Client: What is the target, and where does the binder sit?

Consultant: It is bacterial elongation factor P, a translation factor. The site spans several strands and their neighbouring loops. All structures and outcomes here are computed predictions, not assay measurements.

Client: The target sequence is MLSHTDLKRGVKFIFQGQPYEVLESSLVFKGRGRSVLQTKIKNLITGNVISRTFHQGEEFEEADIEKKELKFLYSHRDNFVFCEPENPAKRINLNSQKIGSQAQFLKPNLIVEGLVFEGKIINVELPIKVHLKVVESPPGIRAGRAEAGTKQVTLETGAKINVPLFVKEGDIIEVNTQTGEYVRRIETS

The starting binder, a 64-residue minibinder, is DEIKKILKKQIKFIKEEQTKLNLYMIKKEEEEEENEEEREEDDKLFIETWDAMLAIKTILEKLL

Folding the sequences together gives this model.
Amino acid sequence: MLSHTDLKRGVKFIFQGQPYEVLESSLVFKGRGRSVLQTKIKNLITGNVISRTFHQGEEFEEADIEKKELKFLYSHRDNFVFCEPENPAKRINLNSQKIGSQAQFLKPNLIVEGLVFEGKIINVELPIKVHLKVVESPPGIRAGRAEAGTKQVTLETGAKINVPLFVKEGDIIEVNTQTGEYVRRIETS
Amino acid sequence: DEIKKILKKQIKFIKEEQTKLNLYMIKKEEEEEENEEEREEDDKLFIETWDAMLAIKTILEKLL
Repeated sequence: MLSHTDLKRGVKFIFQGQPYEVLESSLVFKGRGRSVLQTKIKNLITGNVISRTFHQGEEFEEADIEKKELKFLYSHRDNFVFCEPENPAKRINLNSQKIGSQAQFLKPNLIVEGLVFEGKIINVELPIKVHLKVVESPPGIRAGRAEAGTKQVTLETGAKINVPLFVKEGDIIEVNTQTGEYVRRIETS
Repeated sequence: DEIKKILKKQIKFIKEEQTKLNLYMIKKEEEEEENEEEREEDDKLFIETWDAMLAIKTILEKLL
């Protein structure tokens, strides 16, 4: 059993009979040892995100989520296709609403964790860090001008993220899939 | 040992081409409205091409 203070980012719990994941939480003290927890939580089955306030004294069950390796194959018309790594004919489809913003970092052949609830794969979770190639990068510095320390590039997945000005087309970079942010450069072109 | 280096290089090349093909299709869907017949033909070609690459990659991986 979990208390309201146990609902921290990343915790998976049962709410209204369905598995949710805490995306954000903020504990607000009301005085005299009382508190409320303000959250944003994601329904792992539907992908819907809602805001909820939980009160001291409420108890929750942890969601019984098992993990199973899946391989991402391709995306097409908002259909993200995965397979069992050793059985490519066994395929599972998810859409971007269900997966969330991490979907933009899926590249073919990436191994992800399939989230299993009650014997069914209901969602996926990417590795926290992935390595992606930059396919479009604007010039880092225009003549006679120094601009902000970042620029927007396009990755091999189609994602657009801000990176330091030294990053160029063909570089392989590390991206944090939870924050959507550049971490470091792995290889230069 | 040299044969395995060649196989690994070919597998890497196929993975890169799968990624390029997926990106190409994403961008094509953003750029143009197609009639339904062109869309169906493109979808079929994309999926068949991708699956052919997967089949080849799988065979090469079994040789390692």

How does the binder fare with M to I at position 25, E to F at position 29 and L to Q at position 54?

Consultant: Predicted affinity decreases sharply, with no reliable binding pose. In the parent, meaning the best design so far, E29 on helix 1 hydrogen-bonds to the target's H76 and R77 backbone, which phenylalanine's side chain cannot do. M25 and L54 only graze the target. Blame cannot be apportioned.

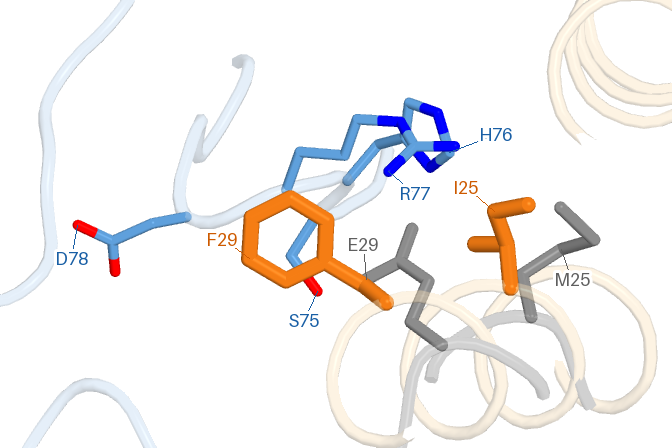
Replacements F29 and I25 overlaid on the parent's pose near H76 and R77, with old side chains gray, new ones orange and target residues blue. Here and below, any dashes link polar atoms that lie close in one sampled model; some don't hold up in repeat predictions, and the text doesn't count them.

Client: What about E to R at position 16, Q to N at position 18 and K to P at position 57?

Consultant: That is predicted to be very damaging, leaving the pose uncertain. Binder residues Q18 and K57 normally hydrogen-bond to the target's N109, while E16 has no lasting contact. Proline may also distort helix 2.

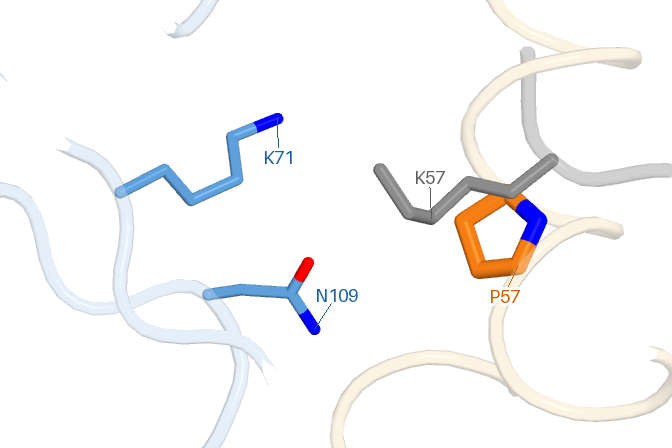
K to P at position 57, overlaid on the parent's pose near K71 and N109.

Client: And I to M at position 26, in helix 1?

Consultant: Predicted affinity decreases. Isoleucine brushes the target's S75 and T157, whereas methionine rests against T157, and the binder's K15 gains contact with N109. These contacts don't explain the loss.

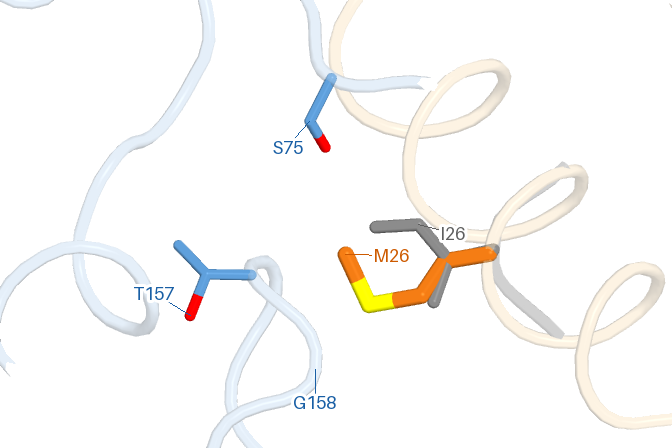
I to M at position 26, near S75 and T157.

Client: Take K to P at position 27, D to F at position 43 and I to H at position 47.

Consultant: Predicted affinity falls steeply, and no dependable pose emerges. The replacements remove the K27 salt bridge to the target's E136 and the D43 bonds to its H76 and R77; I47 only skims Y74. Losing charge pairs on both helices is a plausible cause.

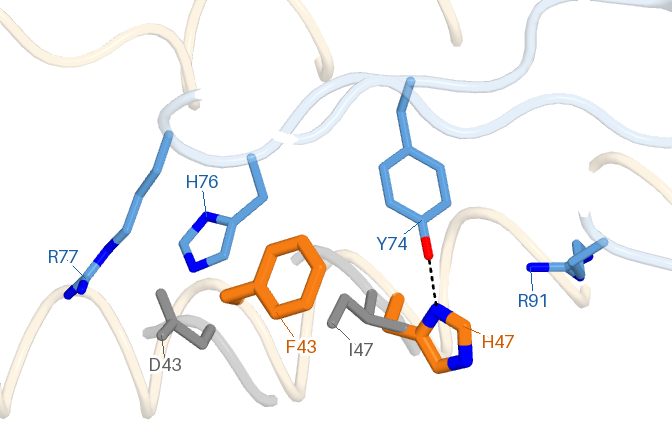
Replacements F43 and H47 near Y74, H76 and R77.

Client: What of E to Y at position 34, in the binder's loop?

Consultant: This is predicted to be severely damaging, with no trustworthy pose. E34 only grazes the target's R77, so contacts explain little, though its negative charge may matter there.

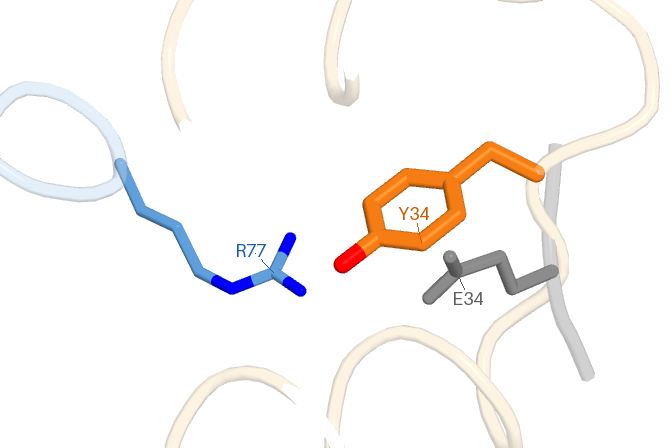
E to Y at position 34, overlaid on the parent's pose near R77.

Client: How about K to Q at position 15, in helix 1?

Consultant: Predicted affinity increases, and this becomes the parent. Lysine hardly reaches the target's N109, while glutamine settles against it. A neutral amide may suit that polar neighbour better than a charge.

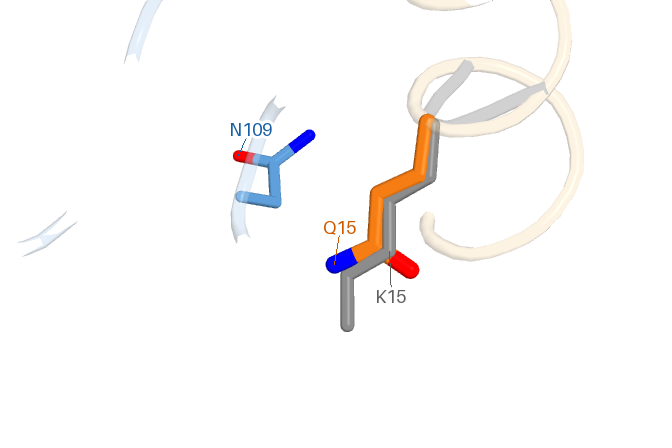
K to Q at position 15, beside N109.

Client: Now L to I at position 23, E to D at position 34 and F to H at position 46?

Consultant: Predicted affinity drops greatly, and the pose is unresolved. In this parent, L23 lies against the target's V135 and E156, E34 forms a salt bridge with R77, and F46 covers Y74 and H76. Altered branching, shorter reach or added polarity could each contribute.

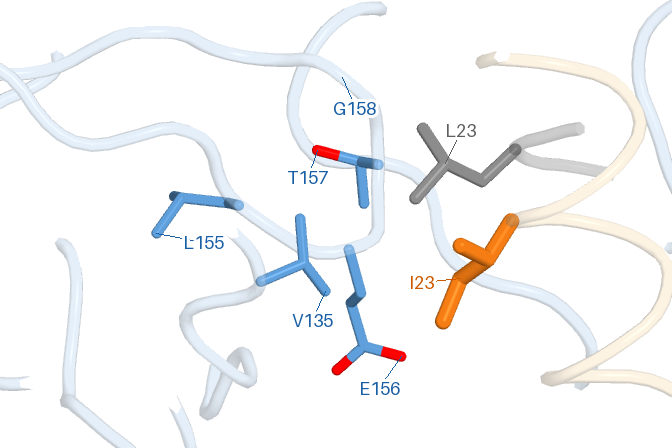
L to I at position 23, near V135 and E156.

Client: And T to S at position 19, in helix 1?

Consultant: It is predicted to be damaging. Threonine nestles against the target's P108 and E156. Serine hydrogen-bonds to E156 instead, and the binder's N22 loses contact with Y74. Threonine's methyl group seems useful here.

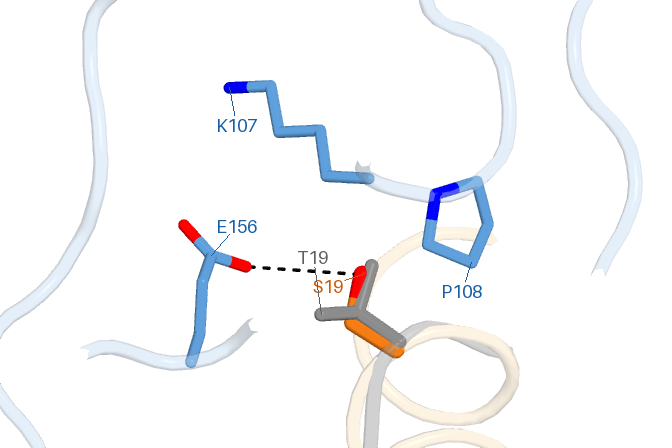
T to S at position 19, near P108 and E156.

Client: Consider M to V at position 25, E to D at position 29 and R to D at position 39.

Consultant: Predicted affinity decreases. V25 gains contact with the target's H76, and D39 turns repulsion from R77 into a salt bridge, but the shorter D29 loses the hydrogen bond to H76. No single cause is isolated.

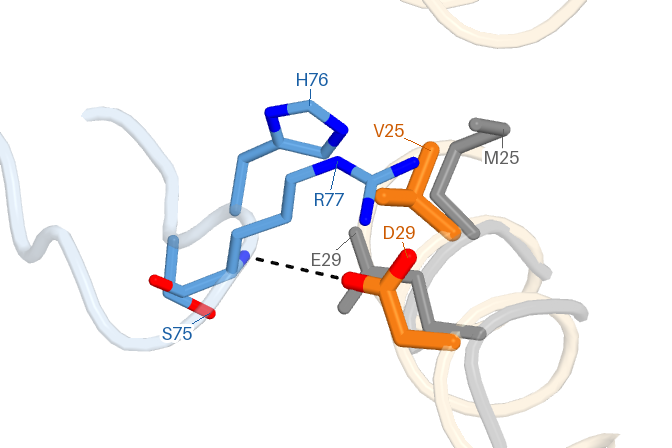
Replacements D29 and V25 near H76 and R77.

Client: What about K to R at position 27, D to I at position 42 and W to F at position 50?

Consultant: Together they are predicted to be advantageous, and all three carry forward. R27 keeps the salt bridge to the target's E136, I42 has no lasting contact, and F50 retains tryptophan's contacts with L73, Y74 and P108. The binder's I47 now meets Y74, and L54 meets L73. A smaller ring may let helix 2 settle closer, but credit belongs to the set.

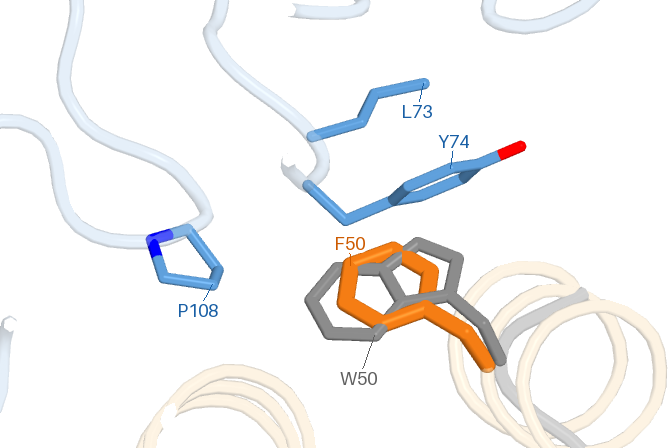
W to F at position 50, near L73, Y74 and P108.

Client: Then N to L at position 22, R to Y at position 27 and F to W at position 50?

Consultant: Predicted affinity decreases heavily, without a credible pose. Leucine cannot make N22's hydrogen bond to the target's S75 backbone, and tyrosine cannot form the E136 salt bridge. Tryptophan fits earlier parents, so those polar losses seem likelier causes.

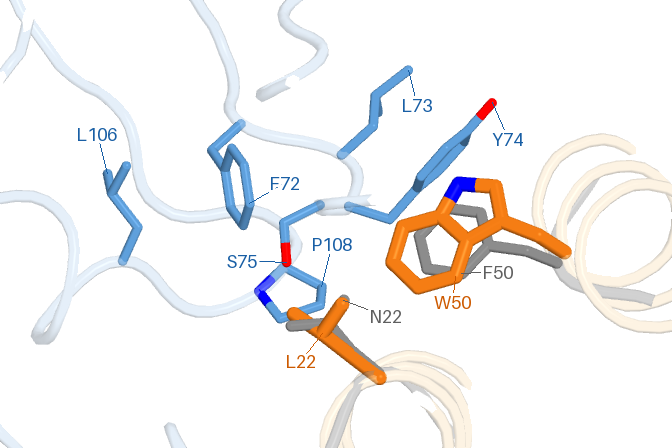
Replacements L22 and W50 overlaid on the parent's pose near Y74, S75 and P108.

Client: And T to S at position 19, E to F at position 29 and T to I at position 58?

Consultant: The set is predicted to be tolerated, and the parent stays. S19 again hydrogen-bonds to the target's E156, F29 keeps only a nonbonded contact with R77, and I58 leans on P88. The binder's L23 loses E156, and L54 loses P88. Gains may offset losses, or this parent may accept serine more readily.

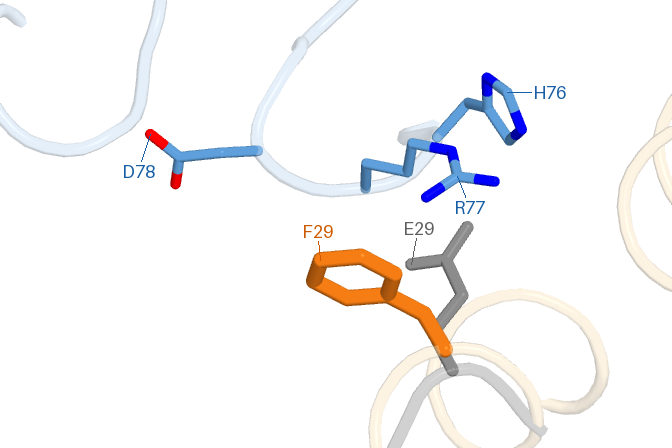
E to F at position 29, near H76 and R77.

Client: How about D to S at position 43, F to H at position 46 and D to S at position 51, all in helix 2?

Consultant: Predicted affinity decreases. Salt bridges to the target's R77 and R91 disappear, and histidine gives up phenylalanine's hold on Y74 and H76. Any of these losses could matter.

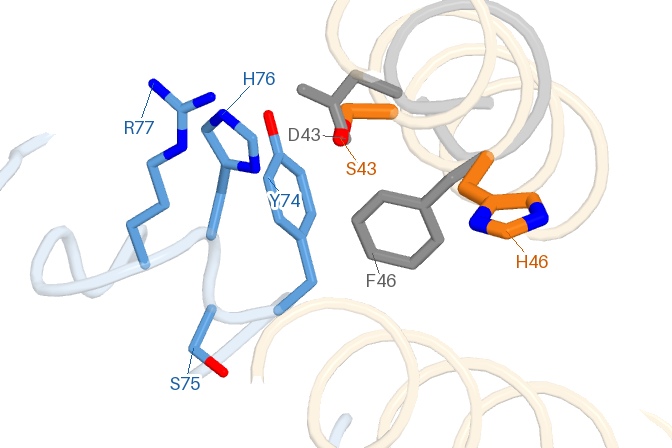
Replacements S43 and H46 near Y74, H76 and R77.

Client: What does E to F at position 29 do alone?

Consultant: Predicted affinity is essentially unchanged. The ring lies against the target's R77, giving up H76 and the backbone hydrogen bond, so those appear dispensable in this parent.

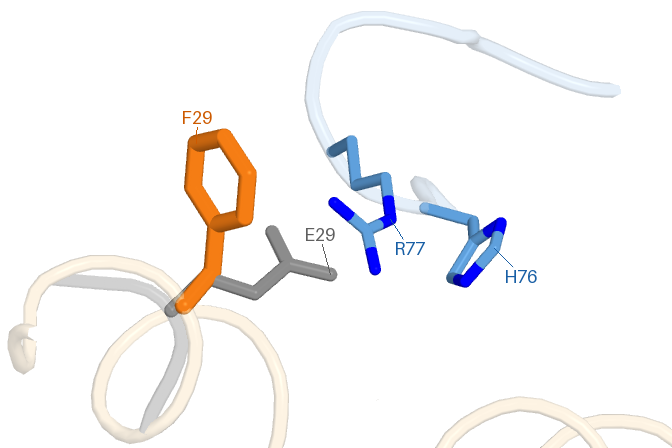
E to F at position 29, beside H76 and R77.

Client: And Q to N at position 18 alone, in helix 1?

Consultant: That is predicted to be highly damaging. Asparagine touches the target's P108 instead of hydrogen-bonding to N109, and the binder's N22 gains a bond to S75 but loses Y74. One methylene shorter, the amide probably cannot reach N109.

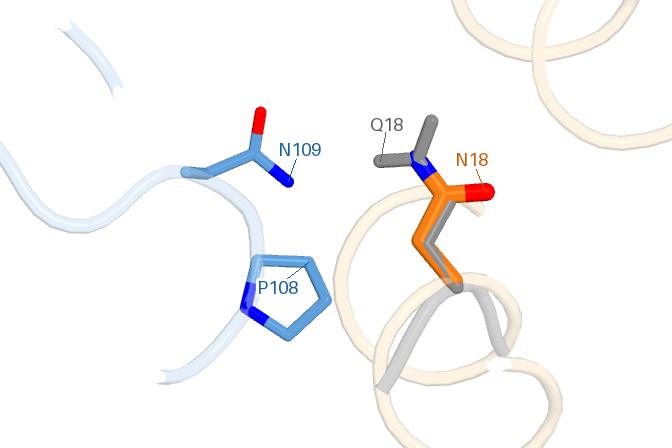
Q to N at position 18, near P108 and N109.

Client: Take I to L at position 26, R to Y at position 39 and F to L at position 50.

Consultant: Predicted affinity plunges, with no convincing pose. I26 has only glancing contacts, and R39 sits near the target's like-charged R77. Leucine may fill the L73, Y74 and P108 patch less well than a ring, though that is not isolated.

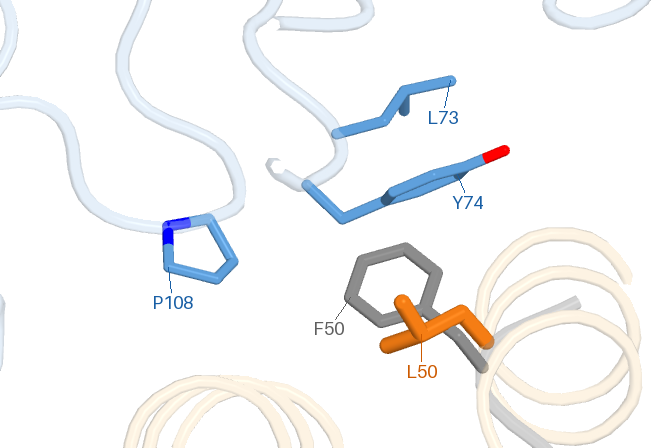
F to L at position 50, near L73, Y74 and P108.

Client: What about M to L at position 53, in helix 2?

Consultant: It is predicted to be tolerated, without gain. Neither side chain makes lasting contact with the target.

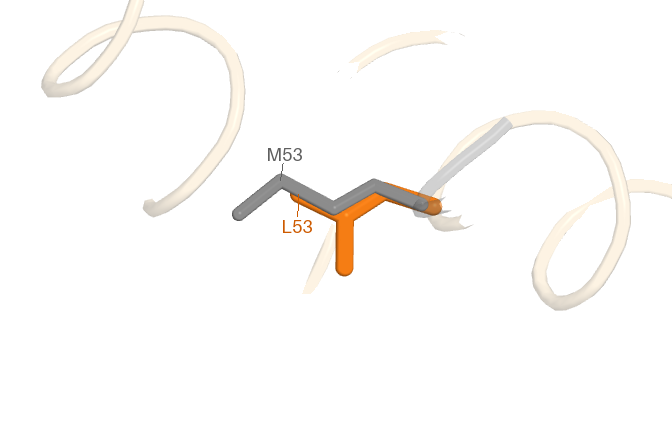
M to L at position 53, with no target residue close enough to draw.

Client: And R to E at position 39, in helix 2?

Consultant: Predicted affinity holds level, so the parent stays. Repulsion from the target's R77 becomes a salt bridge, perhaps too exposed to water to help.

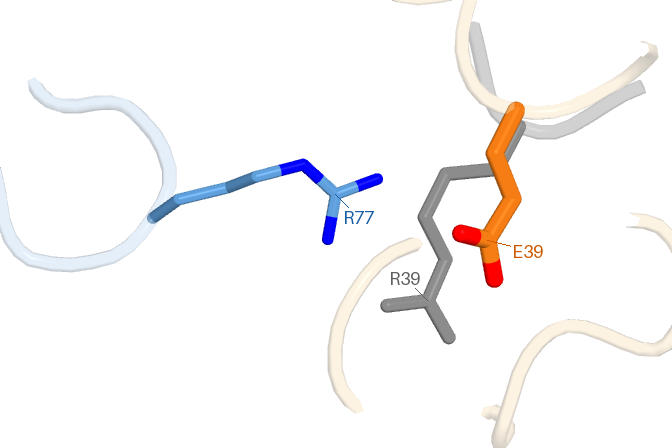
R to E at position 39, beside R77.

Client: Which design is best overall?

Consultant: The one carrying Q15, R27, I42 and F50. Its predicted affinity is far above the start's, with a confidently modelled interface: DEIKKILKKQIKFIQEEQTKLNLYMIRKEEEEEENEEEREEIDKLFIETFDAMLAIKTILEKLL

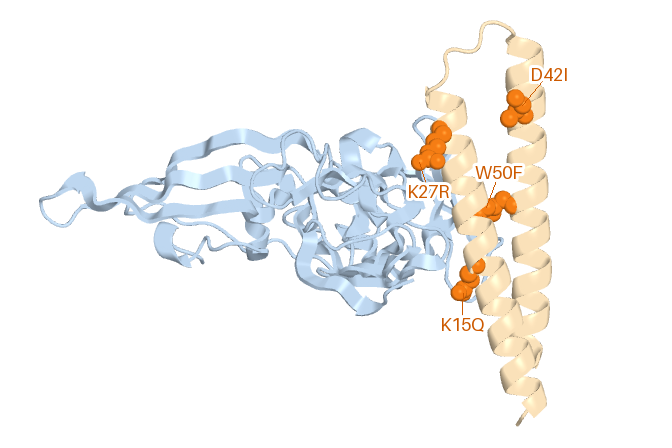
The final complex, target pale blue and binder pale orange, with side chains that differ from the start as orange spheres.

Client: What does this target want from a binder?

Consultant: On helix 1, the predictions favor glutamine at 15 and especially at 18, which reaches the target's N109. The best design also has T19 against P108, N22 bonding to the S75 backbone, L23 against V135, and a positive residue at 27 for E136.

On helix 2, they favor aromatic rings at 46 and 50, with nonpolar I47 and L54, over the target's L73 and Y74, flanked by acidic D43 and D51 for R77 and R91. Evidence for these, and for positions 22, 23 and 27, comes from combined replacements.

Positions 29, 39 and 53 allow some variation. The predictions argue against shortening Q18, methionine at 26, tyrosine at 34 and, less firmly, serine at 19 or prolines within the helices.